Interviewer: The target is a thermonuclease family protein from Thalassotalea.

Target sequence: MSFSRRFFALLTWLGLSLFSPFLFGNYGSVTVASIVNVYDGDTFRANIAHWPDVIGNNTPIRINAVDTPEIRGKCAAEKQLAIQARDFTREQLLKAELIELRNIERGKYFRLVADVYLDGQSLAQQLLSHGLARPYDGNKRQSWCTGTS

Starting minibinder: RRELDDDDLREFGRLLRRRFAEKGLSARNLAIIDAYFSDPPPGPVSEYLDAFVAAQPGYPEAREVYEELQRR

Predicted starting complex, target first:
């Protein structure tokens, strides 16, 4: 009996998906108009182009699939690397000509979780390749305070 | 606190859309509001809406709609 309601929801979704970017994400391709501030290496606030201000102005964005050290982390090593990651993310965001949010999802709180592309290149991959982030798939986060010295 | 579900989230979006339609927001932007609140968060809806309203002090419509929803 509950399965028939799931069928209706699924069919409604399929009807809306014809040649639609909704097949690749919830909102299609979304562009950032301006950067408001960069909080740490994997989180920033931006003004989203062509969205209503109530949801698009000063919107928190979390970069999907990576974890960076926290600015208010547990040890000096984590805090220092967090500053490097934040400064890197800020520099990359500010120098990019086109900032795209792809595969936008909702975070547990009010923020977007998205794949962030800077002039066609993944910001998450740039963070990983510079040693400023680790892959994150939702499992237990590894401590930044037990790295090899 | 309150046991809100995905239907409540969509109703929040409909109420919010109505407030901005009254303010002359374009049909395209109203549709984006609908789509936004039809996409449920991974956790409790009430925690998401608490955070949304707290993050939007410049948009009292969000708090007003949330208070209306909570009275239902």
């Amino acid at each position: 009996m509950s399965f028939s309601r799931r069928f209706f929801a699924l069919l409604t979704w399929l009807g809306l998906s014809l040649f639609s970017p909704f097949l690749f994400g919830n909102y299609g391709s979304v562009t950032v108009a301006s950067i408001v501030n960069v909080y740490d290496g994997d989180t920033f606030r931006a003004n989203i182009a062509h969205w209503p201000d109530v949801i698009g102005n000063n919107t928190p964005i979390r970069i999907n699939a990576v974890d960076t050290p926290e600015i208010r982390g547990k040890c000096a090593a984590e805090k220092q690397l967090a500053i490097q990651a934040r400064d890197f993310t800020r520099e990359q965001l500010l120098k990019a000509e086109l900032i795209e949010l792809r595969n936008i999802e909702r975070g547990k709180y009010f923020r977007l979780v998205a794949d962030v592309y800077l002039d066609g290149q993944s910001l998450a991959q740039q963070l990983l390749s510079h040693g400023l982030a680790r892959p994150y798939d939702g499992n237990k986060r590894q401590s930044w305070c037990t790295g090899t010295s | 606190r309150r046991e809100l579900d995905d239907d409540d989230l969509r109703e929040f979006g409909r109420l919010l859309r109505r407030r901005f339609a009254e303010k002359g927001l374009s049909a395209r932007n109203l549709a984006i509001i609908d789509a936004y609140f039809s996409d449920p968060p991974p956790g409790p809806v009430s925690e998401y809406l608490d955070a949304f309203v707290a993050a939007q002090p410049g948009y009292p419509e969000a708090r007003e709609v949330y208070e209306e929803l909570q009275r239902r």

Designer: The structures and binding outcomes discussed here are all computed predictions, not measurements.

Interviewer: What does D39G+Y59E do?

Designer: It is predicted to be very damaging, leaving no reliable binding pose. Glycine removes a loop's salt bridge to target R106, while glutamate puts a negative charge where tyrosine lay against target D53 and V54. Either could be responsible.

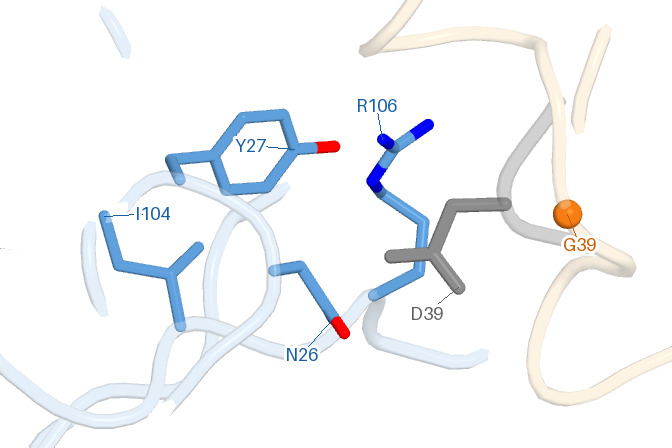
D39G overlaid on the parent's pose near target Y27, I104 and R106, with the old side chain gray, the new orange and target residues blue. Each close-up shows one of several predicted models, with close polar atoms joined by dashes; the text counts only contacts that most of the models share.

Interviewer: And R28H+P42R+Y48R?

Designer: These are expected to hurt badly, and no convincing complex forms. The parent's R28 hydrogen-bonds to the backbone of target H50, while P42 and Y48 cover the target's R106–F110 loop. New arginines may be repelled by that loop's R106 and K108.

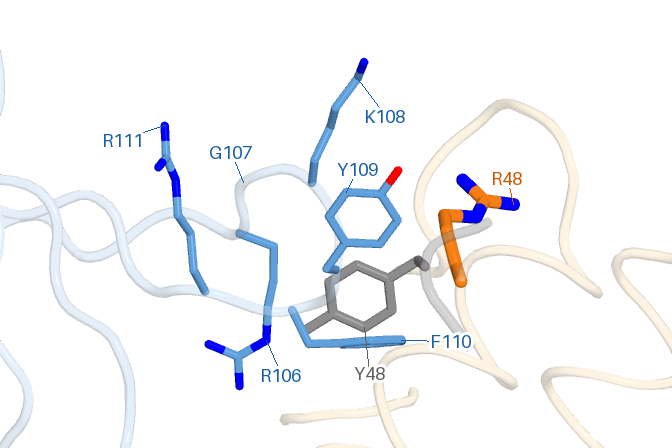
Y48R beside target R106, K108, Y109 and F110.

Interviewer: What about I32Q+D39Q+Q56R?

Designer: The combination is predicted to be advantageous and becomes the parent. Q32 still rests on target W51 and P52, and Q39 stays against target R106 without the salt bridge. In its loop, R56 trades a hydrogen bond to the target backbone at V54 for one at N57, and adds packing on F110. That longer reach may help, though no change is isolated.

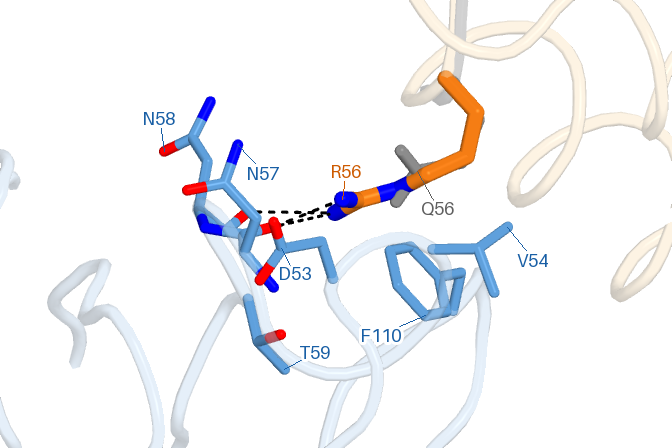
Q56R near target V54, N57 and F110.

Interviewer: How does E47L+F52K in helix 3 fare?

Designer: The prediction is very harmful, with no dependable pose. E47 only grazes target Y109, but F52 sits against target V54, I55 and F110. Burying a charged lysine among those nonpolar groups is probably costly, though E47L may contribute.

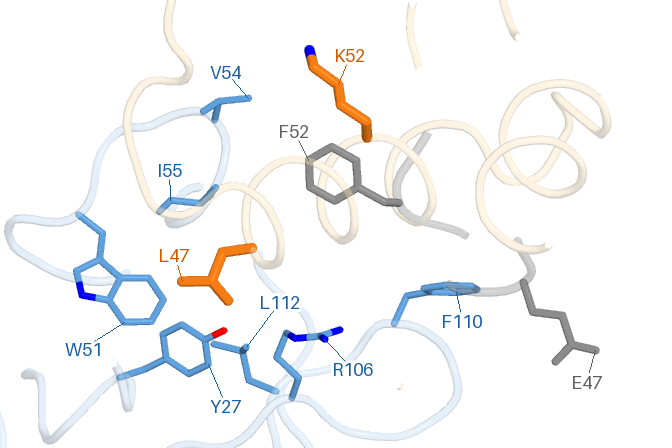
F52K+E47L with target V54, I55 and F110.

Interviewer: And Y36S alone, in helix 2?

Designer: It is expected to hurt severely, and the pose becomes uncertain. The tyrosine nestles among target Y27, W51, I55, R106 and F110, with backbone hydrogen bonds involving Y27 and R106. Serine is presumably too small to fill that space.

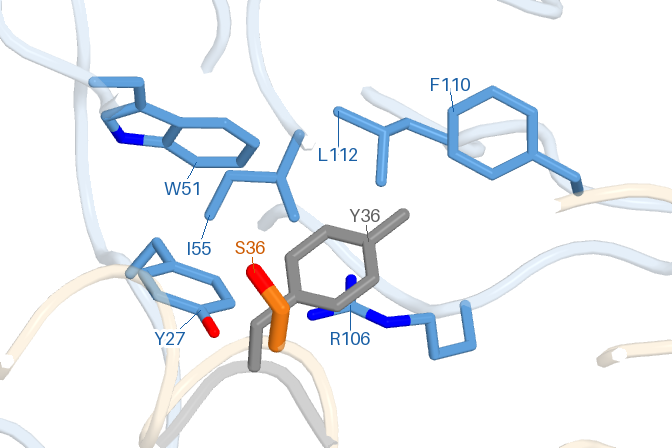
Y36S overlaid on the parent's pose among target W51, I55, R106 and F110.

Interviewer: What happens with Q32L+Y36N+E67D?

Designer: This set is predicted to be damaging. L32 keeps target W51 and P52, and position 67 in helix 4 has no consistent contact either way. N36 retains target I55 and the backbone bond involving R106 but loses its aromatic partners. That loss probably outweighs new hydrogen bonds elsewhere.

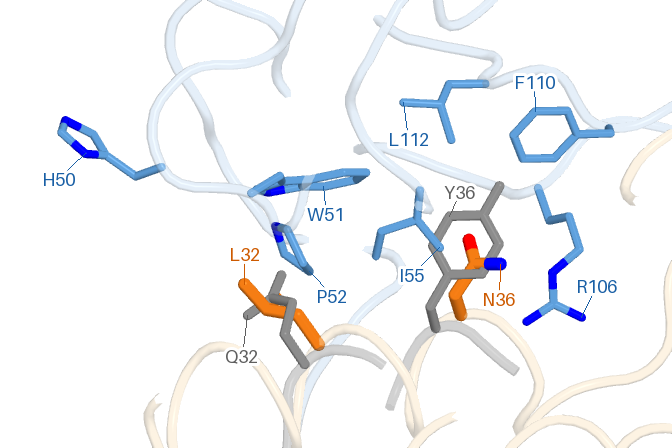
Y36N+Q32L near target W51, P52, I55 and F110.

Interviewer: And Q39N+E47L?

Designer: They are predicted to be very harmful, giving no trustworthy pose. The shorter asparagine may fit less well against target R106. However, E47L also appeared in an earlier round that lost the pose, so removing that glutamate could matter despite its faint contact.

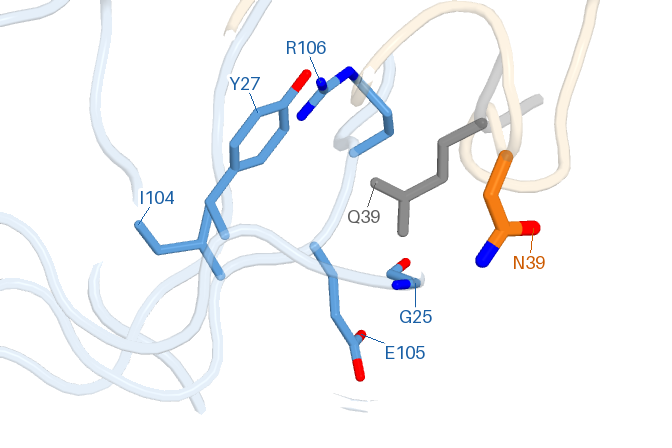
Q39N overlaid on the parent's pose near target Y27, I104 and R106.

Interviewer: What about E47R+A51I+A55H, all in helix 3?

Designer: Expect them to hurt greatly, as the model finds no settled complex. A51 and A55 lie against target Y109 and F110, where larger side chains may crowd the rings. E47R also reverses a charge near a positive target loop.

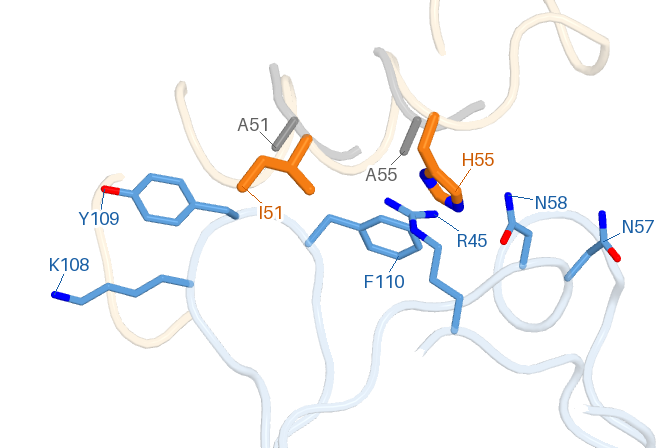
A55H+A51I overlaid on the parent's pose beside target Y109 and F110.

Interviewer: How about F20Y in helix 1?

Designer: That change is predicted to be helpful and is carried forward. The ring still meets target V54. Elsewhere, Q39 gains packing on target Y27 and a backbone hydrogen bond involving R106, while Y59 bonds to the backbone of target D53. The added hydroxyl shows no target bond itself, so its effect may be indirect.

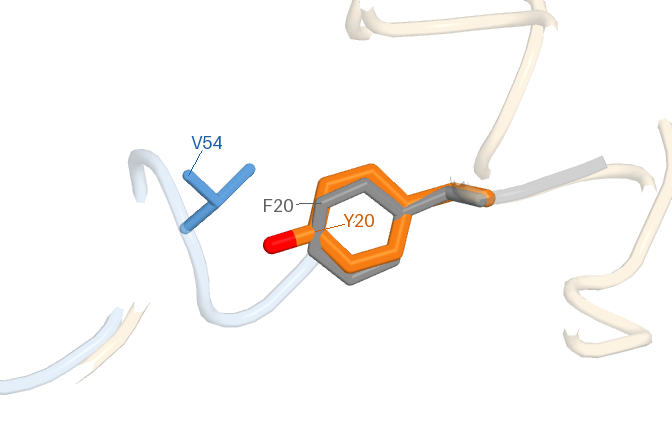
F20Y beside target V54.

Interviewer: And P42A+F52V?

Designer: The pair is predicted to be tolerated, with no clear gain, so the parent stays. Alanine has the backbone NH that proline lacks, and A42 forms a backbone-to-backbone hydrogen bond with target G107. V52 keeps target F110 but loses V54 and I55. The gain and loss may offset each other.

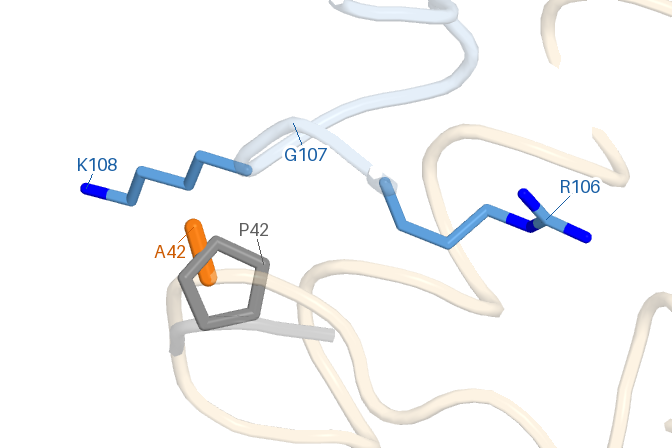
P42A beside target R106, G107 and K108.

Interviewer: What does P40L do in the loop after helix 2?

Designer: It is expected to hurt considerably. Leucine rests on target R106, which proline only brushed, but Q39 loses its backbone bond with R106 and P42 leaves target G107 and K108. Proline's rigidity may hold this loop in shape.

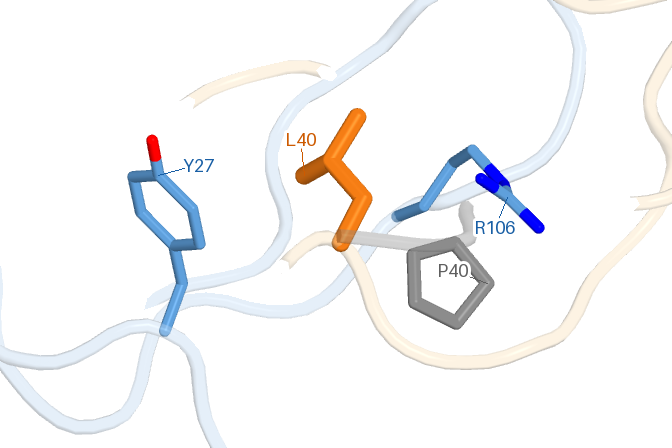
P40L near target Y27 and R106, with the old binder overlaid on the new pose.

Interviewer: And I33L+Y36F+R56K?

Designer: Although conservative, these changes are predicted to be very damaging. L33 adds target I55 to its P52 contact. F36 gains target L112 but loses the bond involving Y27, and K56 adds packing on target V54 but drops the backbone bond to N58. Q39 and A51 also lose contacts. Lost hydrogen bonds may matter, but the cause isn't isolated.

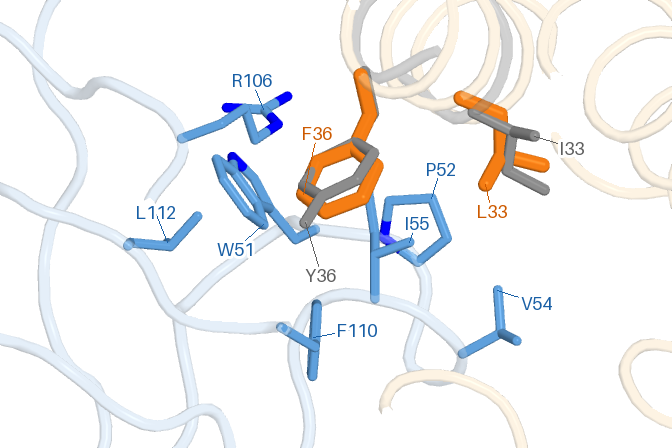
Y36F+I33L among target W51, P52, I55 and L112.

Interviewer: What about N29S+Q32L in helix 2?

Designer: These are expected to help, and the variant becomes the parent. S29 stays on target P52, and L32 on W51 and P52, nonpolar rings that plausibly suit leucine. R28 now leans on target H50, A35 meets target Y27, and Q39 hydrogen-bonds to Y27 instead of packing against it. Neither change can take sole credit.

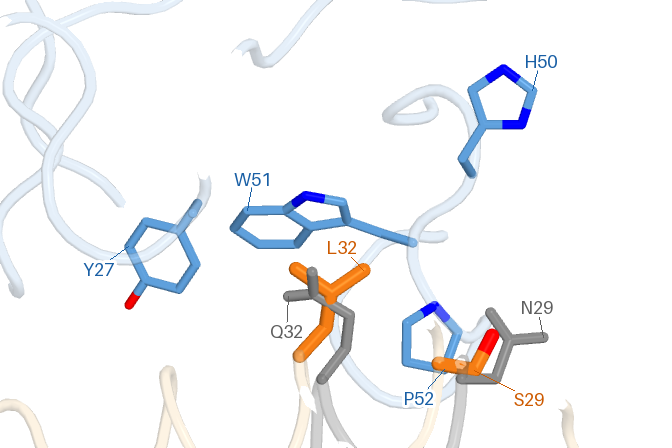
Q32L+N29S near target H50, W51 and P52.

Interviewer: And I33V+E47Q+A51P?

Designer: Together they are predicted to be very harmful. V33 keeps target P52 and Q47 settles on target Y109, but P51 only skims Y109 and F110. Q39 also loses its backbone bond to target I104 and its packing on R106. Proline may distort helix 3, though the other changes could contribute.

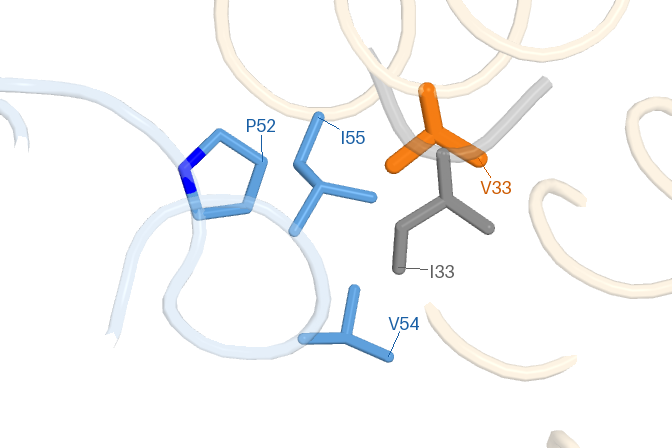
I33V near target P52, V54 and I55.

Interviewer: How does R56A fare?

Designer: It is predicted to be highly damaging. Alanine makes no lasting target contact, whereas arginine lies on target F110 and bonds to the backbone of N57 and N58. Q39 also loses hydrogen bonds. Arginine's contacts apparently outweigh any repulsion from nearby target R45.

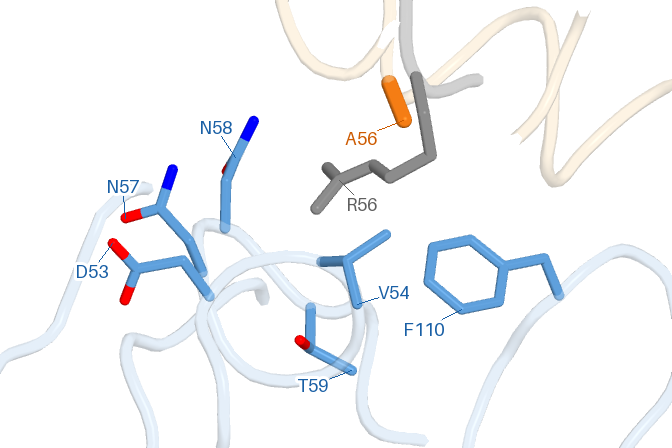
R56A near target N57, N58 and F110.

Interviewer: And P40T?

Designer: This is expected to hurt, so the parent stays. Both side chains merely brush target R106, yet R28 loses target H50 and A35 loses target Y27. Local contacts don't explain it, but as with leucine, losing proline may loosen the loop.

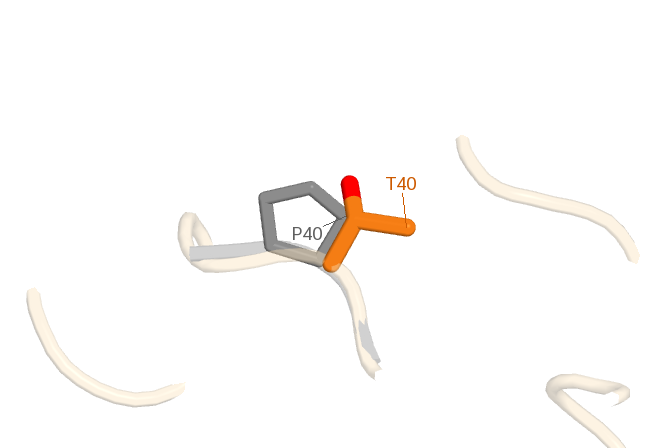
P40T, with no target residue close enough to draw.

Interviewer: Which design comes out best?

Designer: The one carrying F20Y+N29S+I32L+D39Q+Q56R, which is predicted to bind far better than the start, with a confidently modelled interface.

Final sequence: RRELDDDDLREFGRLLRRRYAEKGLSARSLALIDAYFSQPPPGPVSEYLDAFVAARPGYPEAREVYEELQRR

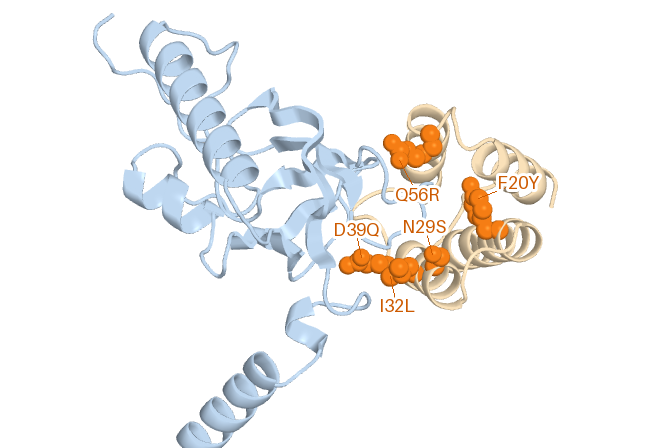
The final complex, with the target pale blue, the binder pale orange and side chains that differ from the start as orange spheres.

Interviewer: What does this target want from a binder?

Designer: The predictions favor nonpolar cover over the target's W51–I55 stretch, from binder L16, Y20, L32, I33, F37 and F52, with Y36 bridging to target R106 and F110. Around these, they favor glutamine at 39 for hydrogen bonds to target Y27, I104 and R106, proline at 40, and arginine at 56 reaching the target backbone at N57 and N58. The best design also keeps aromatic Y48 and Y59, and small alanines at 51 and 55 against target Y109 and F110.

The predictions argue against shrinking Y36 or R56, or replacing P40. Less certainly, since these changes came in groups, they disfavor replacing E47, a charge at 52, bulk or proline at 51, bulk at 55, and arginines facing the target's R106–K108 loop.